The target is a peptidase inhibitor I78 family protein from Xanthomonadaceae, possibly a single domain of it.

Target sequence: MLSGCISSVGPRVSGSGRCSDESLHWAVGQPANEENMRRISRESGAGLVNPIGPDRSVQKDHRDDRLRVFIDANNVIQAARCE

Starting antibody Fv, numbered sequentially along each chain: VH: QVQLPESGPRLVKPSETLSLTCSVSGESVSNRNIYWTWIRQHPGKGLEWIGNILYEYLTKYSPSLKTRLTISIDTSKNQFYLRLNSATAADTAVYYCARYIEVVDSSGNYVDLMDVWGQGTTVTVSS VL: DIVMTQSPLSLPVTPGEPASISCRSSQSLLDRSGNNYLDWYLQKPGQSPQLLIYLASNRFSGVPDRFSGSGSGTYFTLKISRVEAEDVGVYYCMQARRLPLTFGQGTKVEIK

The two are predicted to dock like this:
């Protein structure tokens, strides 16, 4: 590791980006705060992480590198899906 | 109207840190539909995506730069920043900020567009 | 990383004539939903890039209909049906299929 300083910003996996949502059930019911969103991003391996608010419809497209995180009006995660 | 002027030093010495600011007007840097993006344009080589940030903490970095790169947001100033440590001559470029925004097109589909760019700021890394 | 290759790199044009630029990707930009994640930009002299075409064939708001995009998978074309003087500049394709986002080398269009 070439970083010479202690940082709160952890390393990111890039390039492969393939999304997995198999281990994300823990996130449902949790607040969409920084700690949880960083964890969900890391655990999914996704290249893209898109928060989706309560009044948004989603496009029917599909990306194998994208995690959509559905968040209600109280900033609570309702679902996290690779789509 | 959204505007994204870039600012920062035009000359950086090798091994020092390149630091740039994008001042955002007409839009909140906290908008969850926007990846705030840095792109650079090398002399004679065209455009290179550097990285982006959504909200204050969802960062994605170019693999070639990630060990030296930090992108951050200051919501009170409505600005986002680029820090690139250990600058070399290869970092000489015009640096742009841009918004990568999810919008609804005329067919009702959500699409991601890089529709607004700053004017660019030239940074030279030279002794 | 997905490598984007443009052709030609320089394209002298006569106003009123058609122009065509190609872009090839090292990997398919088509997903299973039928979208091709390929965008086109124009950078006019002294300006920042501006979006022209998204998802291979859709014109961005305000872009004249003389611009059209086509192609799928690994090969894409931007066409200008009748070049105008204001169309000079450097045209870039960009793939948005995978991070990092990557651009072609650019095609400089100029009046001959």
């Amino acid at each position: 590791m070439l970083s010479g300083c202690i940082s709160s910003v952890g390393p990111r996996v890039s390039g492969s980006g393939r999304c997995s949502d198999e281990s994300l059930h823990w996130a449902v019911g949790q607040p969409a705060n920084e700690e949880n969103m960083r964890r969900i991003s890391r655990e999914s391996g996704a290249g893209l992480v898109n928060p989706i608010g309560p009044d948004r419809s989603v496009q029917k497209d599909h990306r194998d590198d994208r995690l959509r995180v559905f968040i209600d009006a109280n900033n609570v995660i309702q679902a996290a899906r690779c789509e | 109207q959204v505007q994204l002027p870039e600012s920062g030093p035009r000359l950086v010495k090798p091994s020092e840190t390149l630091s740039l600011t994008c001042s955002v007007s007409g839009e909140s840097v906290s908008n969850r539909n926007i990846y705030w993006t840095w792109i650079r344009q090398h002399p004679g080589k065209g455009l290179e995506w550097i990285g982006n940030i959504l909200y204050e903490y969802l960062t994605k970095y170019s693999p070639s730069l990630k060990t030296r790169l930090t992108i951050s947001i200051d919501t009170s100033k409505n600005q986002f920043y680029l820090r690139l440590n250990s600058a070399t001559a290869a970092d000489t470029a015009v640096y742009y900020c841009a918004r990568y925004i999810e919008v609804v097109d005329s067919s009702g589909n959500y699409v991601d567009l890089m529709d607004v760019w700053g004017q660019g700021t030239t940074v030279t890394v030279s002794s | 990383d997905i490598v984007m290759t443009q052709s030609p790199l320089s394209l002298p044009v006569t106003p009123g004539e058609p122009a065509s630029i190609s872009c090839r990707s090292s990997q398919s930009l088509l997903d299973r939903s039928g979208n091709n994640y390929l965008d086109w930009y124009l950078q006019k002299p002294g300006q920042s890039p501006q979006l022209l075409i998204y998802l291979a064939s859709n014109r961005f708001s305000g872009v004249p209909d003389r611009f059209s995009g086509s192609g799928s998978g690994t090969y894409f074309t931007l066409k200008i049906s009748r070049v105008e003087a204001e169309d000079v500049g450097v045209y870039y394709c960009m793939q948005a299929r995978r991070l990092p986002l990557t651009f072609g080398q650019g095609t400089k269009v100029e009046i001959k």

All structures and binding changes reported here are computational predictions, not experimental observations.

## Mutant 1: VH Y57M

VH Y57, in CDR-H2, packs against target E34, M37 and R38. Swapping it for methionine has no expected effect on affinity, and the starting design is retained. Methionine keeps only the E34 contact, but neighbouring VH L58 now reaches target R38, which may make up for the missing ring.

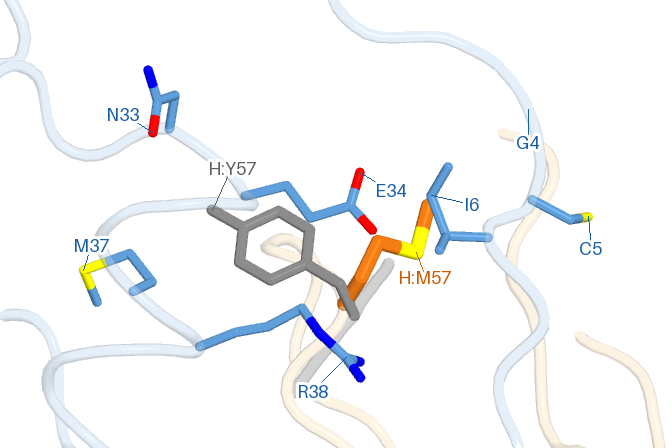
VH Y57M near target E34, M37 and R38, with the old side chain in gray, the new one in orange and target residues in blue. Each close-up shows one of several predicted models, with close polar atoms joined by dashes; only those that persist from model to model count as bonds in the text.

## Mutant 2: VH K60W/D112T

VH K60, in CDR-H2, hydrogen-bonds to target S41 and the A46 backbone and lies against G47; VH D112, in CDR-H3, has no stable contact. The paired swaps are predicted to stabilize the complex, and both are carried forward. In a shifted pose, tryptophan gives up the S41 bond, keeps the A46 and G47 contacts, and adds packing on target V13 and V49, while VH T112 makes no lasting contact. Covering these valines is a plausible gain, although removing the aspartate's charge could also contribute.

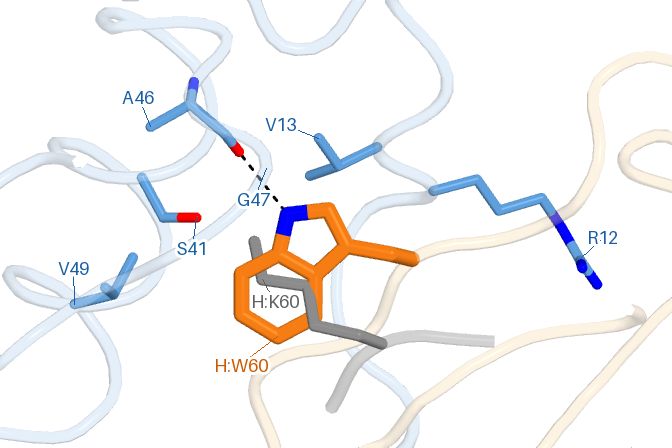
VH K60W among target V13, S41, A46, G47 and V49.

## Mutant 3: VH R32S

VH R32, in CDR-H1, has no steady partner in the current pose. Against the target, R32S makes for an essentially unchanged binder in the prediction and is not kept. Serine finds no partner either, suggesting that the position contributes little in this setting.

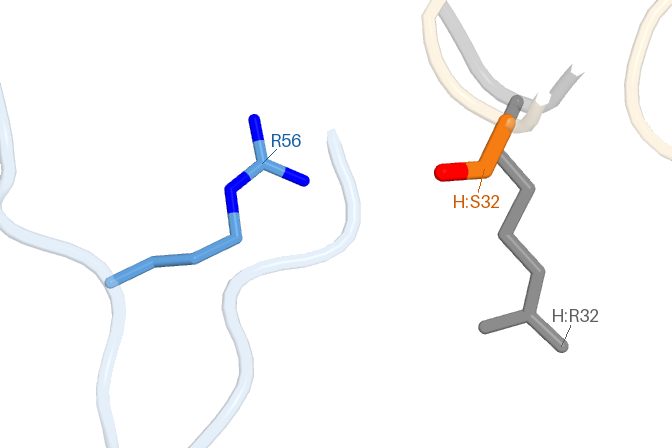
VH R32S beside target R56.

## Mutant 4: VH L58I/VL A96K

VH L58 packs on target M37, R38 and V49, while VL A96, in CDR-L3, hydrogen-bonds through its backbone to target R63. The predicted effect of the two swaps on affinity is beneficial, and this mutant becomes the best design so far. Isoleucine rests on target R38 and S41, and lysine preserves the backbone bond. Elsewhere, VH T112 now packs on target L48 and bonds to R63, and VH T59 forms a backbone bond with target V13. The gain may therefore be indirect, and neither swap can be credited alone.

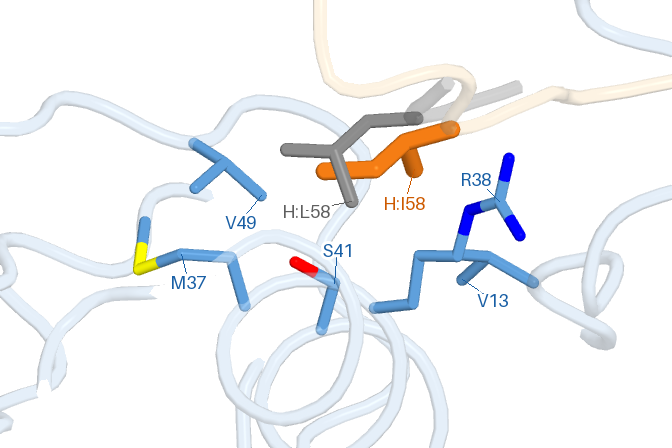
VH L58I near target M37, R38, S41 and V49.

## Mutant 5: VH N33Y

VH N33, in CDR-H1, only grazes target N50 and R56. Tyrosine here is predicted to destabilize the complex greatly and is set aside. The ring packs on target R56, but the salt bridge from VH E102 to target R66 disappears, as does the packing of VH Y110 on target D61 and VH T112 on target L48. With its present neighbours, the larger residue seems to gain its contact at the expense of CDR-H3.

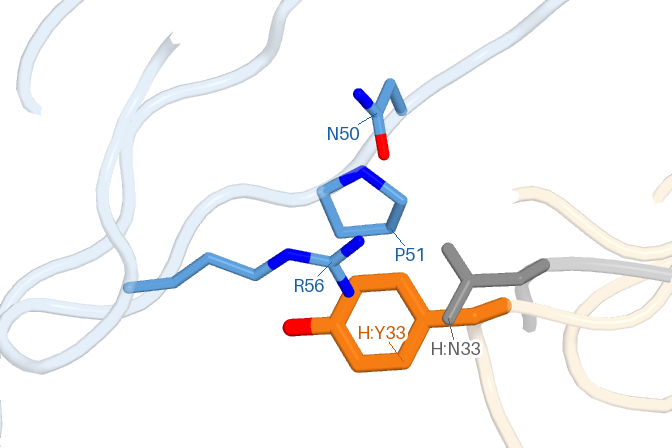
VH N33Y beside target N50, P51 and R56.

## Mutant 6: VH E56F/VL S33L

VH E56, in CDR-H2, brushes target E34, M37 and R38, and VL S33, in CDR-L1, hydrogen-bonds to the target H62 backbone. The swaps make for a much worse predicted binder and are dropped. No reliable pose emerges, so new contacts cannot be assigned. Leucine cannot offer serine's side-chain hydrogen bond, and phenylalanine may be ill-suited to the charged surroundings.

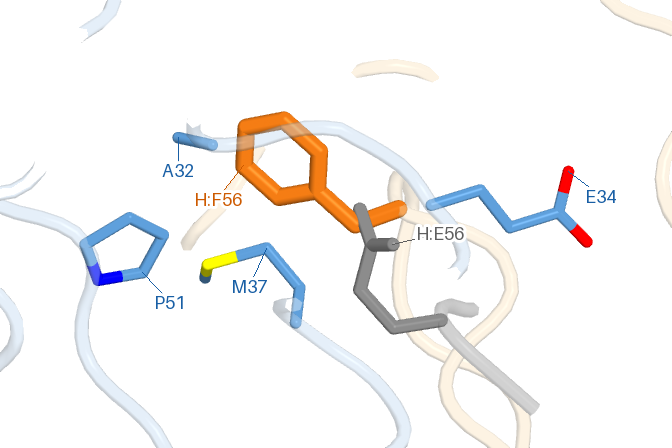
VH E56F near target A32, E34, M37 and P51.

## Mutant 7: VH G108L/VL R97Y

VH G108, in CDR-H3, makes marginal contact with target Q59. VL R97, in CDR-L3, forms a salt bridge with target D64 but also lies near the like-charged R18. The expected effect on affinity is strongly detrimental, and neither swap is kept. The model cannot place this mutant with confidence. Tyrosine would forfeit the salt bridge, while replacing glycine may restrict the shapes available to CDR-H3.

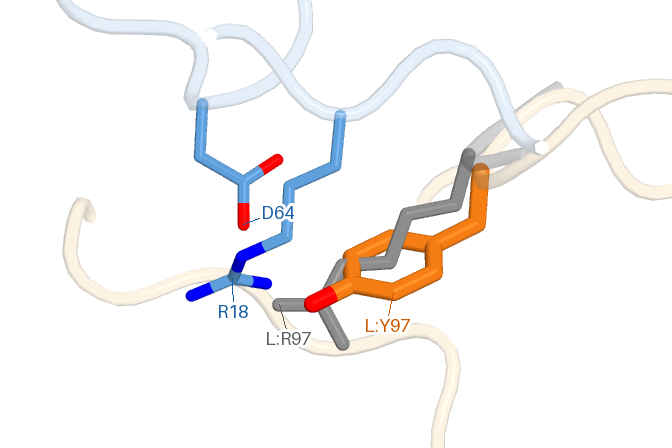
VL R97Y, overlaid on the earlier design's pose, near target R18 and D64.

## Mutant 8: VH W60K/VL L99F

VH W60 packs on target V13 and G47 and bonds to the A46 backbone. VL L99, in CDR-L3, lies against target S16, to which it is joined by a backbone hydrogen bond. The modelled complex is severely destabilized, so the best design so far stands. With no dependable pose, the cause is uncertain: lysine lacks tryptophan's broad surface, and phenylalanine may crowd the close approach to target S16.

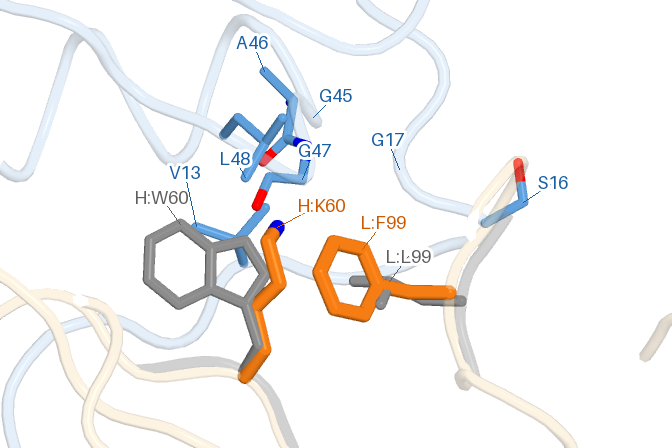
VH W60K and VL L99F, overlaid on the earlier design's pose, near target V13, S16, G17, A46 and G47.

## Mutant 9: VH Y61I

VH Y61, in CDR-H2, packs on target R12. Isoleucine leaves predicted binding about the same and is not adopted. It maintains the R12 contact, so this patch apparently accepts an aliphatic side chain as readily as an aromatic one.

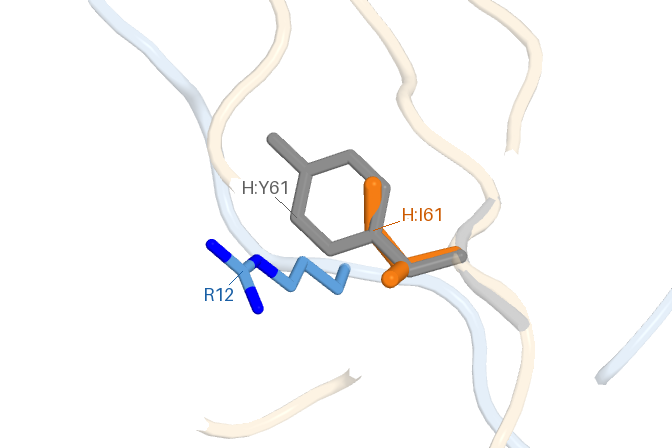
VH Y61I beside target R12.

## Mutant 10: VH Y35E/VL L99F

VH Y35, in CDR-H1, packs on target L48 and hydrogen-bonds to the V49 backbone, while VL L99 engages target S16. The predicted effect on affinity is highly detrimental, and the pair is discarded. No convincing pose is found. Glutamate would put a charge against a hydrophobic strand residue, but VL L99F, shared with mutant 8, could equally be responsible.

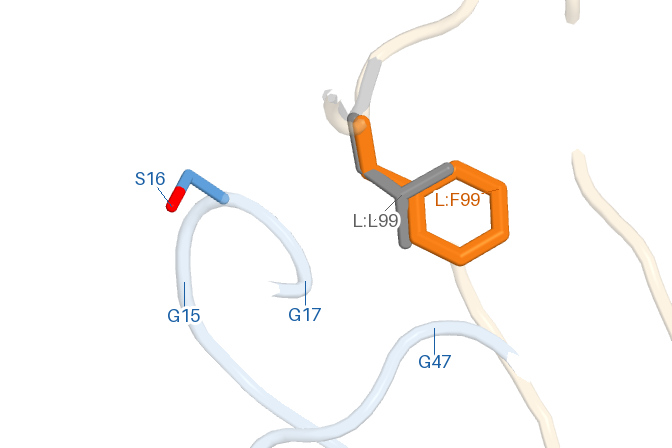
VL L99F, overlaid on the earlier design's pose, near target G15, S16, G17 and G47.

## Mutant 11: VH R32I/VL K96A

VH R32 now packs on target P51, and the VL K96 backbone bonds to target R63. These swaps are predicted to destabilize the complex and are not retained. Isoleucine only skims target P51 and R56. Alanine keeps the backbone bond, but the pose shifts and VH T112 loses target L48 and R63. Those contacts first appeared in the mutant that introduced VL K96, hinting that lysine supports them indirectly, though the VH swap may share the blame.

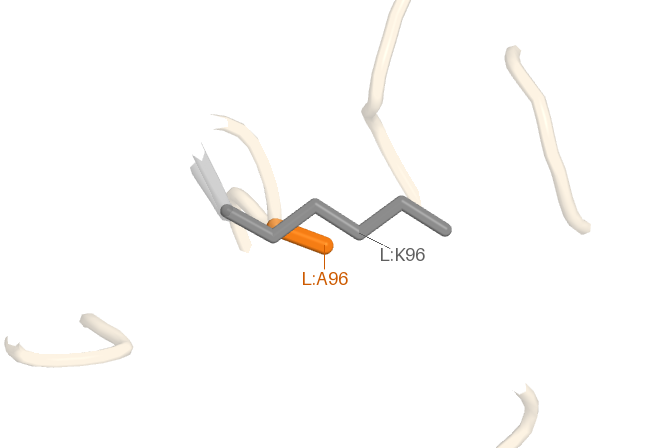
VL K96A, with no target residue close enough to be drawn.

## Mutant 12: VH I58V/VL Y37S

VH I58 rests on target R38 and S41, and VL Y37, in CDR-L1, on target R63. Together the swaps give a far weaker predicted binder, and both are rejected. The pose is too uncertain to interpret. Each swap shrinks a packing side chain, and losing the ring against target R63 may be the greater cost, although the two are not tested separately.

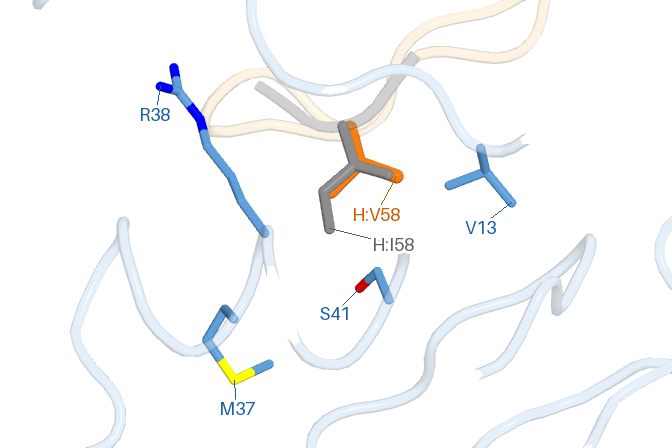
VH I58V, overlaid on the earlier design's pose, near target V13, M37, R38 and S41.

## Mutant 13: VH N33S/Y61K

VH N33 is in light contact with target N50 and R56, and VH Y61 packs on target R12. The expected effect on affinity is detrimental, leaving the best design so far in place. Serine barely reaches target R56, lysine holds no contact, and in the shifted pose VH T59 and W60 both lose target V13. Since isoleucine is tolerated at VH 61, repulsion between lysine and target R12 is a reasonable suspect.

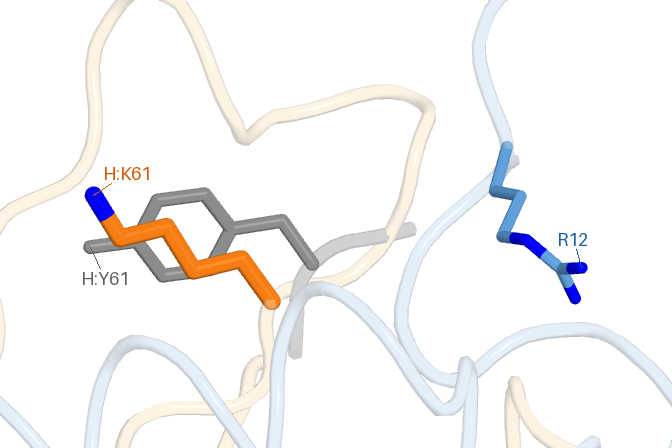
VH Y61K beside target R12.

## Mutant 14: VH Y55L

VH Y55, in CDR-H2, has no persistent contact with the target. Leucine is predicted to stabilize the complex substantially, giving a new best design so far. It only just touches target P51, so its own contacts do not explain the gain. However, VH L54 regains packing on target V49 and VH Y57 on target M37, suggesting that the smaller side chain lets the loop settle against these hydrophobic residues.

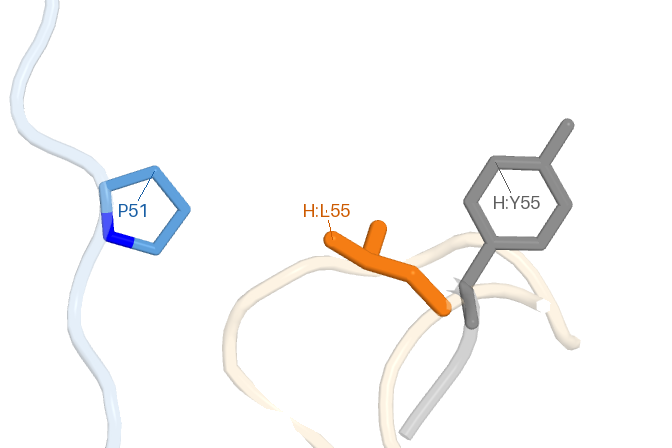
VH Y55L beside target P51.

## Mutant 15: VH W60K/T112D

VH W60 covers target V13, G47 and V49 and bonds to the A46 backbone; VH T112 packs on target L48 and bonds to R63. Restoring both starting residues makes for a much poorer predicted binder, so tryptophan and threonine stay. Lysine recovers the bond to target S41 but leaves both valines, and aspartate has no stable contact. The pose shifts, and the bond from VH T59 to target V13 is lost. Consistent with mutant 2, this surface appears to favor packing by uncharged residues.

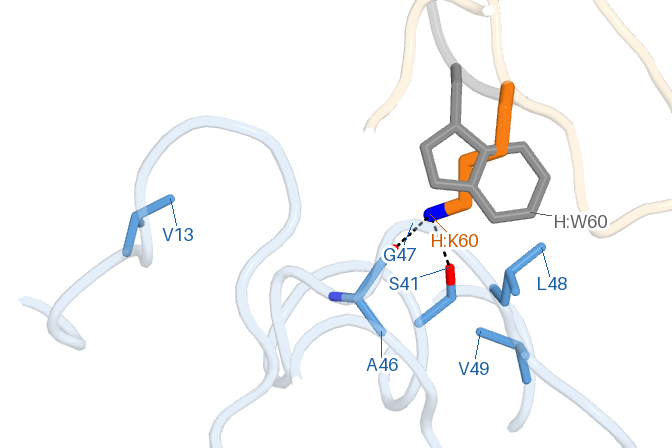
VH W60K among target V13, S41, A46, G47 and V49.

## Mutant 16: VL R98K/L99F

VL R98, in CDR-L3, forms a salt bridge with target D64 and packs on S16 and R18, despite the latter's positive charge. VL L99 packs on target S16 and G17 and bonds to the S16 backbone. The predicted effect on affinity is severely detrimental, and the swaps are dropped. Again there is no trustworthy pose. Lysine preserves the charge, though not arginine's reach, and every mutant containing VL L99F loses its pose. Phenylalanine is thus the likelier cause, although it is never tested alone.

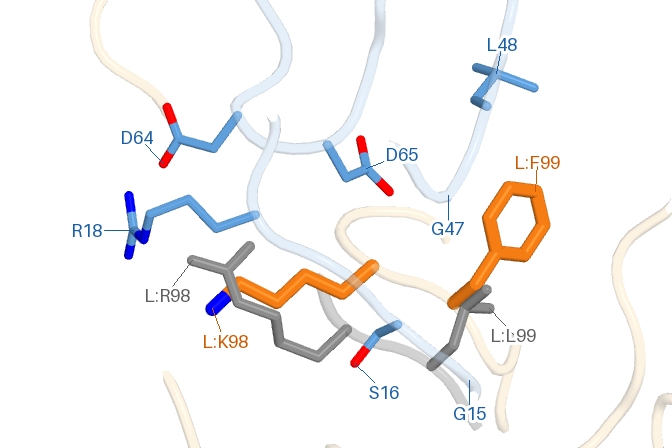
VL R98K and L99F near target G15, S16, R18, G47 and D64.

## Mutant 17: VH R32S/N33Y

VH R32 packs on target P51 and bonds to its backbone, but sits close to the like-charged R56; VH N33 has no steady contact. The pair is predicted to stabilize the complex and is carried forward. Serine still touches target P51, both new residues hydrogen-bond to target R56, and tyrosine also packs on it. VH T112 loses its bond to target R63, but the VH E102 salt bridge survives. On earlier designs, R32S alone was neutral and N33Y alone was very harmful. Serine may make room for the ring while relieving repulsion, although the intervening VH Y55L could also matter.

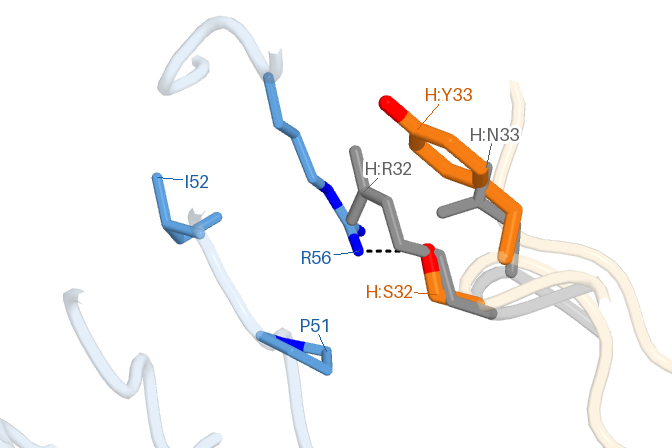
VH R32S and N33Y beside target P51, I52 and R56.

## What the predictions favor

The best design overall is mutant 17, which carries VH R32S/N33Y/Y55L/L58I/K60W/D112T and VL A96K. It has a confidently modelled interface and is predicted to bind far better than the starting design.

Its sequence is: VH: QVQLPESGPRLVKPSETLSLTCSVSGESVSNSYIYWTWIRQHPGKGLEWIGNILLEYITWYSPSLKTRLTISIDTSKNQFYLRLNSATAADTAVYYCARYIEVVDSSGNYVTLMDVWGQGTTVTVSS VL: DIVMTQSPLSLPVTPGEPASISCRSSQSLLDRSGNNYLDWYLQKPGQSPQLLIYLASNRFSGVPDRFSGSGSGTYFTLKISRVEAEDVGVYYCMQKRRLPLTFGQGTKVEIK

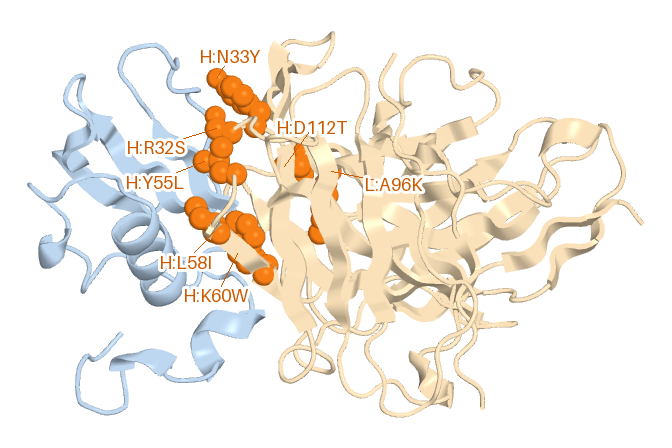
The whole final complex, with the target in pale blue, the binder in pale orange and side chains that differ from the start as orange spheres.

The predictions favor uncharged packing over target G47, L48 and V49. This comes from aromatic VH Y35 and W60, which also bond to the target backbone, together with aliphatic VH L54 and I58 and the small VH T112. Leucine is preferred to tyrosine at VH 55, whereas VH 57 tolerates methionine and VH 61 isoleucine.

Around this centre, the target's charged residues call for complementary partners. Target R56 takes hydrogen bonds from neutral VH S32, Y33 and Y110, and target R63 lies against the ring of VL Y37. Target R66 pairs with acidic VH E102, and target D64 with basic VL R97 and R98. Leucine at VL 99 suits the close approach to target S16 and G17.

The predictions argue against phenylalanine at VL 99, charges at VH 35 or jointly at VH 60 and 112, lysine facing target R12, and shrinking VH I58 and VL Y37 together. These warnings rest on paired swaps, so individual blame remains uncertain. Tyrosine at VH 33 is favored only in the design that also has VH S32 and L55, showing how much a swap's predicted value can depend on its neighbours.